The target was alpha-ribazole phosphatase from Selenomonadaceae: MVKVVFVRHGQTEWNVSGRYQGQSDVALSAAGLAQAEKLAAEFPVAKLDAIYASDLVRARVTAETVAQRFGLPVQLEPAFRELSFGDWEGLTYEEIVAAWPDAMRNFLAHPDILEVPNGESFPAVQQRALERLHELLAKHEGQTIMIAAHGAVLRTMLAAALHMPLQYLWSIRQFNTAVNIVRYDADGNPTVELLNSTAHLGELR

The starting binder was an antibody Fv: VH: QVQLVQSGAEVKKPGASVKVSCKAFGYTFDKYKIHWVRQAPGQGLEWVGWILPAIGITNYAQKFQGRVTMTRDTSISTAYMELSRLRSDDTAVYYCARRLNGSSGFAIWGQGTMVTVSS VL: DIQMTQSPSSVSASVGDRVTIACRASESILNMLNWYQQRPGKAPQLLIYAASNLQSGVPSRFSGSGSGTDFTLTINSLQPEDFATYYCQQYFTIRWTFGGGTKLEIK

Backbone model:
Amino acid sequence: MVKVVFVRHGQTEWNVSGRYQGQSDVALSAAGLAQAEKLAAEFPVAKLDAIYASDLVRARVTAETVAQRFGLPVQLEPAFRELSFGDWEGLTYEEIVAAWPDAMRNFLAHPDILEVPNGESFPAVQQRALERLHELLAKHEGQTIMIAAHGAVLRTMLAAALHMPLQYLWSIRQFNTAVNIVRYDADGNPTVELLNSTAHLGELR
Amino acid sequence: QVQLVQSGAEVKKPGASVKVSCKAFGYTFDKYKIHWVRQAPGQGLEWVGWILPAIGITNYAQKFQGRVTMTRDTSISTAYMELSRLRSDDTAVYYCARRLNGSSGFAIWGQGTMVTVSS
Amino acid sequence: DIQMTQSPSSVSASVGDRVTIACRASESILNMLNWYQQRPGKAPQLLIYAASNLQSGVPSRFSGSGSGTDFTLTINSLQPEDFATYYCQQYFTIRWTFGGGTKLEIK
Repeated sequence: MVKVVFVRHGQTEWNVSGRYQGQSDVALSAAGLAQAEKLAAEFPVAKLDAIYASDLVRARVTAETVAQRFGLPVQLEPAFRELSFGDWEGLTYEEIVAAWPDAMRNFLAHPDILEVPNGESFPAVQQRALERLHELLAKHEGQTIMIAAHGAVLRTMLAAALHMPLQYLWSIRQFNTAVNIVRYDADGNPTVELLNSTAHLGELR
Repeated sequence: QVQLVQSGAEVKKPGASVKVSCKAFGYTFDKYKIHWVRQAPGQGLEWVGWILPAIGITNYAQKFQGRVTMTRDTSISTAYMELSRLRSDDTAVYYCARRLNGSSGFAIWGQGTMVTVSS
Repeated sequence: DIQMTQSPSSVSASVGDRVTIACRASESILNMLNWYQQRPGKAPQLLIYAASNLQSGVPSRFSGSGSGTDFTLTINSLQPEDFATYYCQQYFTIRWTFGGGTKLEIK
């Protein structure tokens, strides 16, 4: 049995301006830092045995804020980086749809077959994230761990936990600092116990 | 085969402008950024900026802001870089380049265009 | 802008030698670094991307390592065609920058 607490990073300026981030290393906004503090103060489990994060700064700093409360190091994991949006990075929705209308249609309706110029596919992101997750599950039997990451990569792991085809991954909302809890049994079978919670922010969304 | 072919060498006087072209072959021109990199004689590489041909948006290095203009003509798959108010230290080879799928670096380069600024 | 500092600026070596070239970023760029080779009179050629990945067609005697601020390009058993200038380049920010270059000369 392993309990995994999945957390999306706090808000960045590109979240506010609607720009695609991918593996561009955008820092948390002031509001994002405040969200991370509230997450740490109201963290939904009393005990953590390990803390992992994407090595991108927005996820790393979110995890470091929680880690201060638990006295644990943050272990950096490139496998949990966001989907690389390639040539889409730094662009708004309007700019992307003007340049790549067919690709934007697939992003919205068929993310499972999306091809981003110089970017990653959702199946490839799911593959790398799940491979690393399964290694961590084997390492942490009987323990509770945290993984801080990003909107697309988290959705790929949560979709797998729900036995959901990647085509429908956008049915899973992930707010900034959203908390998800999945319990994995000894055979790796998942039970989703919490999905997209922002209870620590003191408002329902 | 993905290829970038540039216009020929130019000789200009100080204060003039130069416009270098870069014609793309073997891929969908509109869908990929074109970067420009220059190299003064005996010096290193210097990134100038990029253009996204589909919508014409650009990003320029701070040093060139206000003197460089990047444009394109999608009907002939050609990108352009224009540098104005030329000085002798703008003498350089100007390259266009792009990333190739699966790589984070410039895997495809044009042959370079020598621009000489002299009185 | 992130500054990329290469050392040494030049090196003399013989065919068969092992050479290392260093690149230092002014702040952490994770693994987001490329290496290029430029032979005299030619356009640069991508050697290494993402710090350690060999570009297709690049001989295995080339390798890259490092992360954060400190990176190394290594050439094992130099060949005559390896005498060129080598550049590192970061793609961590939206304004890409190159190192100053390291010229590798035949001794």

Binder residues carry the prefix HC (heavy chain) or LC (light chain), and unprefixed residues belong to the target. Numbering is sequential along each chain. All structures and binding effects described here were computed, and none was measured.

The site spanned helices and loops. In the starting model, HC K31, HC L52, HC A54 and HC I55 lay along the stretch from E95 to W100, while HC R99 formed a salt bridge with D87 and rested against N118. The light chain met Q23, D25, D55 and R81.

## Round 1: HC N101D

HC N101D, in CDR-H3, was expected to hurt binding. The asparagine had only grazed N118, and the variant could not be placed reliably on the target. So faint a contact explains little, although aspartate adds a charge and removes a hydrogen-bond donor, either of which may matter beside this loop.

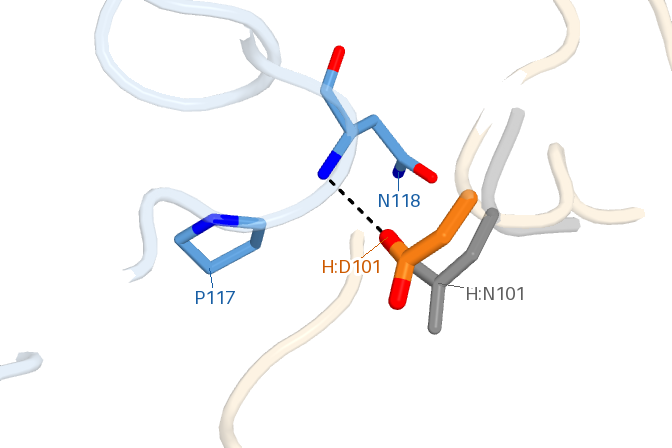
HC N101D is shown beside P117 and N118, with the old side chain gray, the new one orange and target residues blue. These views use one predicted model apiece and draw its polar contacts as dashes; the text goes by what most predictions agree on, which may be fewer bonds.

## Round 2: HC K31N

The CDR-H1 change HC K31N was also predicted to hurt. Lysine had lain against W100 and hydrogen-bonded to the backbone of A99, while its own backbone bonded to W100. No dependable pose emerged with asparagine, which is probably too short to reproduce the side-chain contacts.

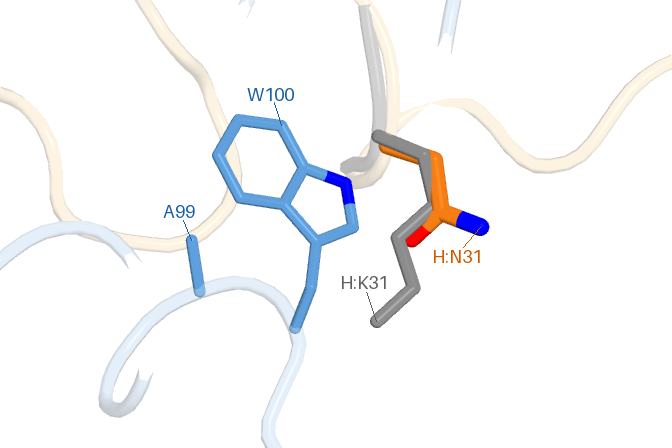
HC K31N is shown with A99 and W100.

## Round 3: HC L52D

With HC L52D, in CDR-H2, binding was expected to suffer, so the starting design remained the best so far. Leucine had packed against W100, whereas the variant's placement was uncertain. A carboxylate is costly to strip of water and presumably made a poor neighbor for the indole ring.

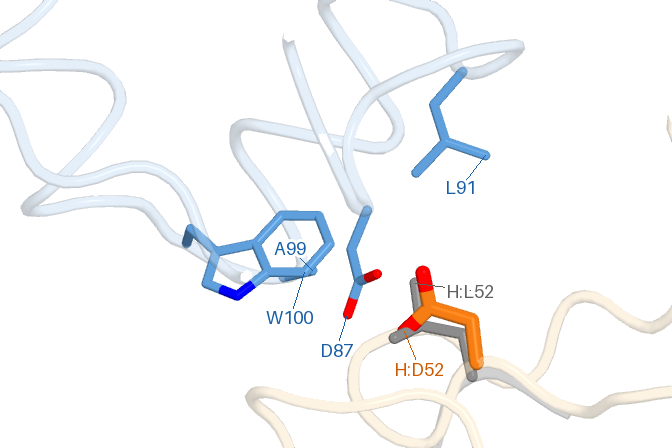
HC L52D is laid onto the earlier design's pose, near D87, L91, A99 and W100.

## Round 4: LC N31D

LC N31D, in CDR-L1, was expected to help greatly and was carried forward. A hydrogen bond to R81 became a salt bridge. Aspartate is nearly the same shape as asparagine, so the likely benefit was a negative charge facing the arginine without added bulk. Elsewhere, HC N101 gained hydrogen bonds with N118.

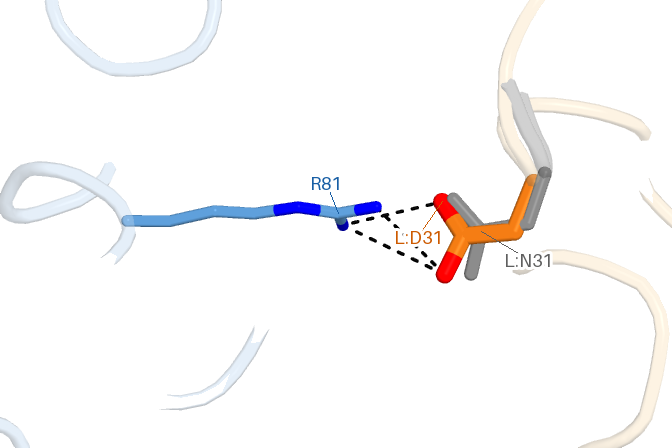
LC N31D is shown with R81.

## Round 5: HC L52M

Against the new best design so far, HC L52M was predicted to hurt badly. Leucine's contact with W100 gave way to an unreliable pose. Since methionine is also hydrophobic, the result suggested that shape mattered here, with a flexible, unbranched chain fitting less well.

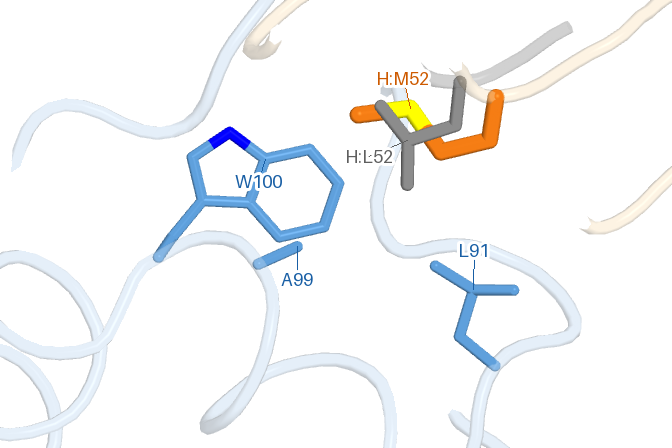
HC L52M is shown among L91, A99 and W100.

## Round 6: LC D31Y

LC D31Y was expected to do considerable harm. It removed the carboxylate that paired with R81, and the model found no convincing placement for the variant. Both the lost charge and the bulk of the ring may have contributed.

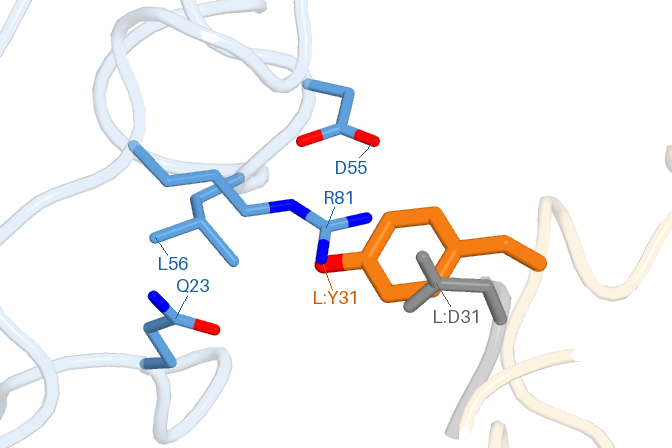
LC D31Y is laid onto the earlier design's pose, near Q23, D55, L56 and R81.

## Round 7: HC D30T and HC L52I

Made together, HC D30T and HC L52I were expected to help, and both were kept. In CDR-H1, HC D30 had made no consistent contact, and threonine only brushed W100. HC I52 retained the packing against W100 and also reached L91.

Nearby, HC Y32 met N118, HC I57 met E95, and HC R99 bonded to the N118 backbone, while HC K31 lost its bond to A99 and its packing against W100. A better hydrophobic fit for isoleucine is plausible, but neither change was tested alone, so neither can take the credit.

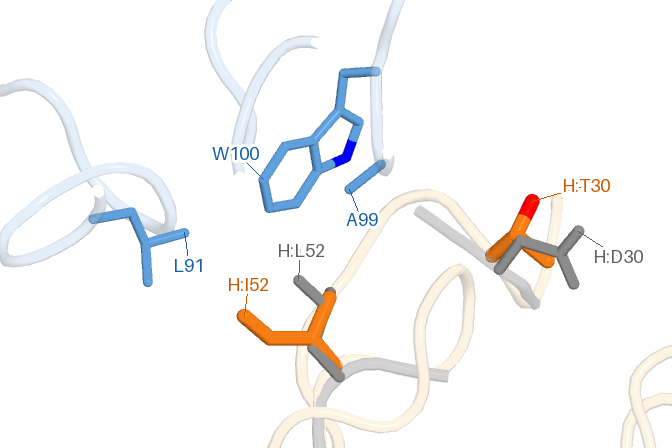
HC D30T and HC L52I are shown with L91, A99 and W100.

## Round 8: HC A54V

HC A54V, in CDR-H2, was predicted to hurt severely. Alanine had sat against A99, and valine yielded no trustworthy pose. The binder probably approached this helix too closely to accommodate two more methyl groups.

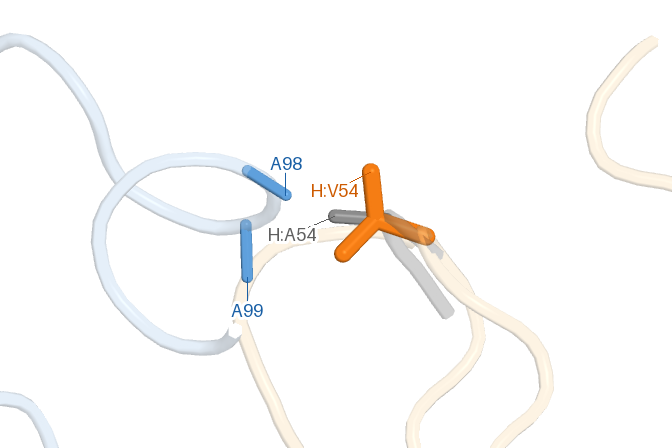
HC A54V is shown beside A98 and A99.

## Round 9: LC F92N

In CDR-L3, LC F92N was expected to help, and it joined the best design so far. Phenylalanine had simply rested on D25. Asparagine kept that contact and added a side-chain hydrogen bond, and the two backbones bonded as well. A small amide donor appeared to suit this acidic residue better than a nonpolar ring did. LC L30 also gained contact with L56.

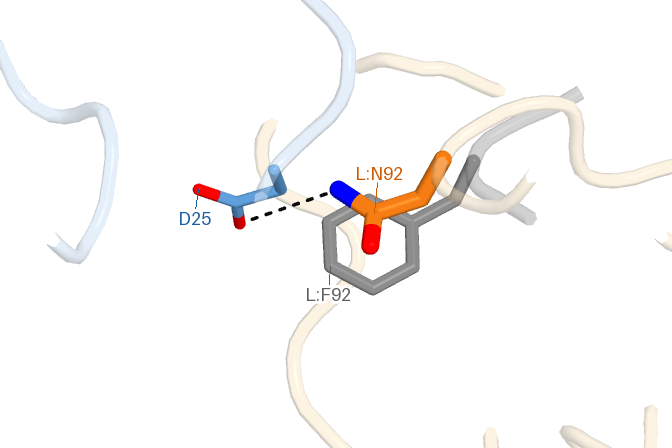
LC F92N is shown with D25.

## Round 10: HC I52M

HC I52M was expected to hurt. Methionine still touched W100 but lost L91, and HC R99 lost its bond to the N118 backbone. New contacts from HC K31 to P117 and from HC K33 to the D87 backbone evidently did not compensate. As in round 5, a branched hydrophobic side chain seemed the better fit.

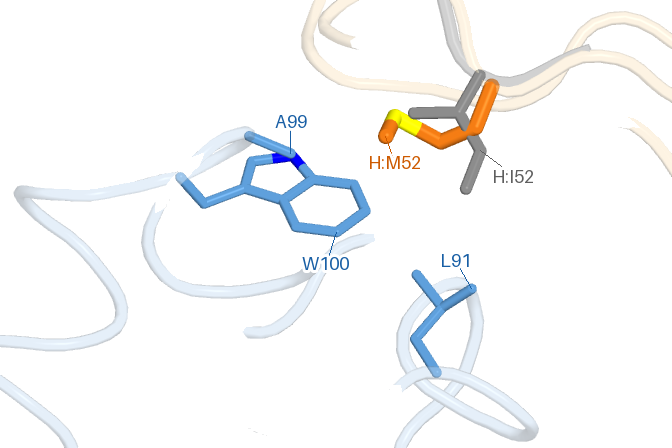
HC I52M is shown among L91, A99 and W100.

## Round 11: LC D31I

For LC D31I, the expected harm was large. Isoleucine could not form the salt bridge to R81, and the binding pose was left in doubt. Aspartate had now outperformed an amide, an aromatic and an aliphatic residue, which pointed to charge as the important property.

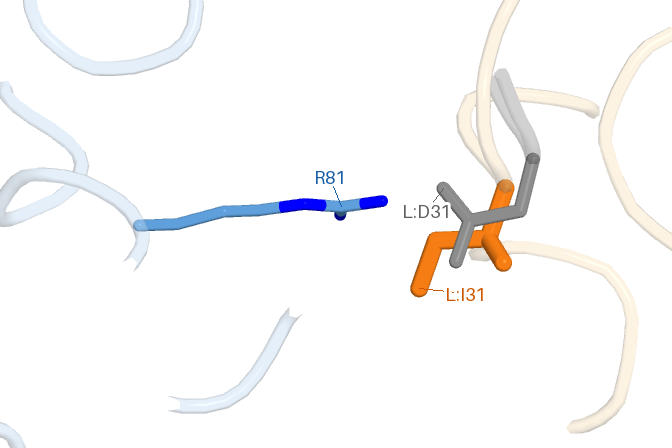
LC D31I is shown with R81.

## Round 12: HC N101Q

HC N101Q was expected to leave binding essentially unchanged and was not retained. Asparagine had hydrogen-bonded with N118 through both its side chain and its backbone. Glutamine kept these bonds, packed against N118 and also reached the backbones of V116 and G119. The extra contacts brought no predicted gain, perhaps because ordering a longer side chain offset them.

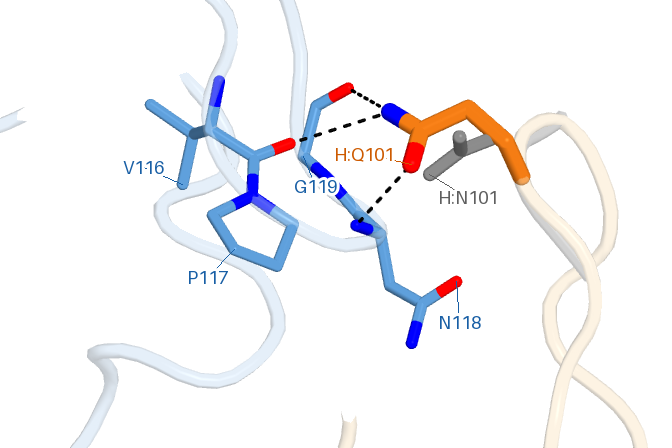
HC N101Q is shown along V116, P117, N118 and G119.

## Round 13: LC L30Y

The CDR-L1 change LC L30Y was predicted to hurt substantially. Leucine had lain against D55 and L56. Tyrosine gave up L56, instead touching and hydrogen-bonding to both D25 and D55, the latter through the target's backbone. Meanwhile, LC N92 lost its hydrogen bonds with D25, and LC M32 lost Q23. The larger ring seemed to win its contacts at its neighbors' expense.

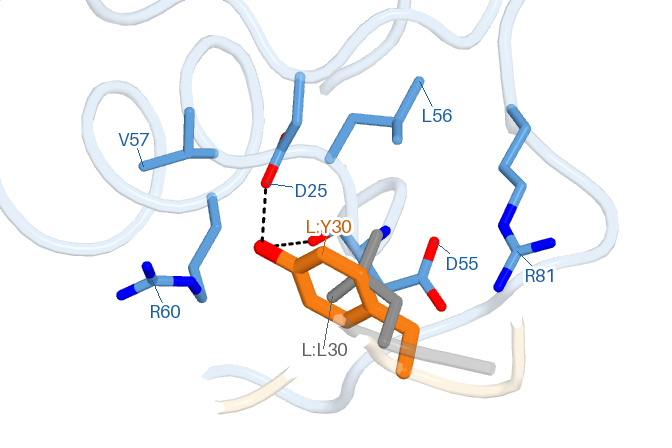
LC L30Y is shown with nearby target residues, including D25, D55 and L56.

## Round 14: HC I57M

HC I57M, in CDR-H2, was expected to make little difference, and isoleucine stayed. Methionine preserved the contact with E95 and added L91, but HC I55 no longer touched E95. The gain and loss may have roughly cancelled.

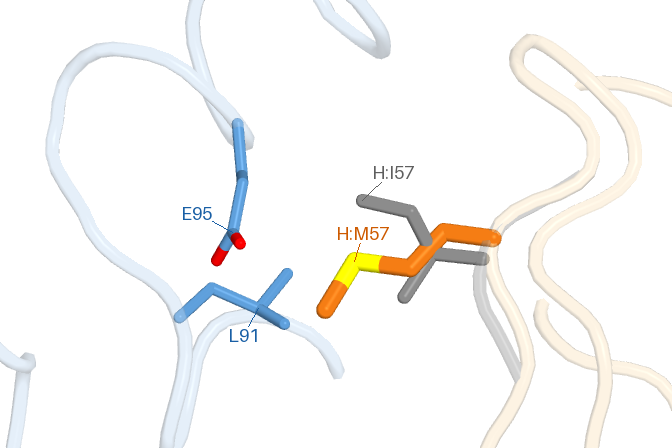
HC I57M is shown beside L91 and E95.

## The final design and the target's preferences

The best design overall came from round 9 and carried HC D30T, HC L52I, LC N31D and LC F92N: VH: QVQLVQSGAEVKKPGASVKVSCKAFGYTFTKYKIHWVRQAPGQGLEWVGWIIPAIGITNYAQKFQGRVTMTRDTSISTAYMELSRLRSDDTAVYYCARRLNGSSGFAIWGQGTMVTVSS VL: DIQMTQSPSSVSASVGDRVTIACRASESILDMLNWYQQRPGKAPQLLIYAASNLQSGVPSRFSGSGSGTDFTLTINSLQPEDFATYYCQQYNTIRWTFGGGTKLEIK

It was predicted to bind far better than the starting design, and its interface was modelled with confidence.

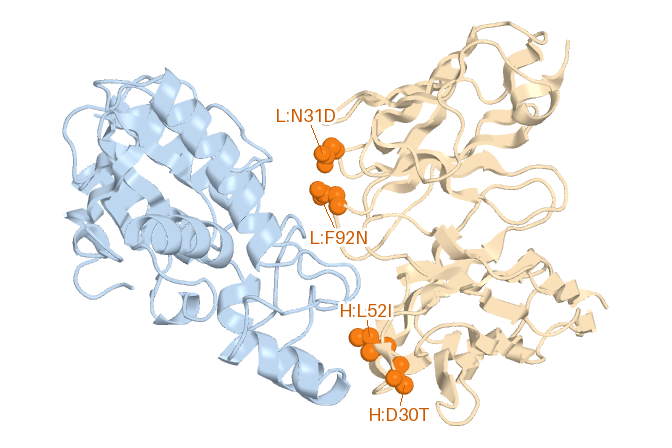
The final complex is shown with the target pale blue, the binder pale orange and the side chains that differ from the start as orange spheres.

On the light chain, the predictions favored polar partners matched to charged target residues: most clearly aspartate at LC 31 opposite R81, and also asparagine at LC 92 opposite D25. Nonpolar side chains surrounded these, with LC L30 against D55 and L56, LC M32 against Q23 and LC I94 against W14.

On the heavy chain, they favored a branched hydrophobic residue at HC 52 against L91 and W100, a small one at HC 54 against A99, and lysine over asparagine at HC 31. A neutral amide of either length suited HC 101, which engaged N118 alongside HC Y32 and HC R99. Isoleucine and methionine served about equally at HC 57.

The predictions disfavored losing the charge at LC 31, adding bulk at HC 54 or LC 30, placing aspartate at HC 52 or HC 101, and using methionine at HC 52. Additional hydrogen bonds did not by themselves improve predicted binding, least of all when neighboring residues lost theirs.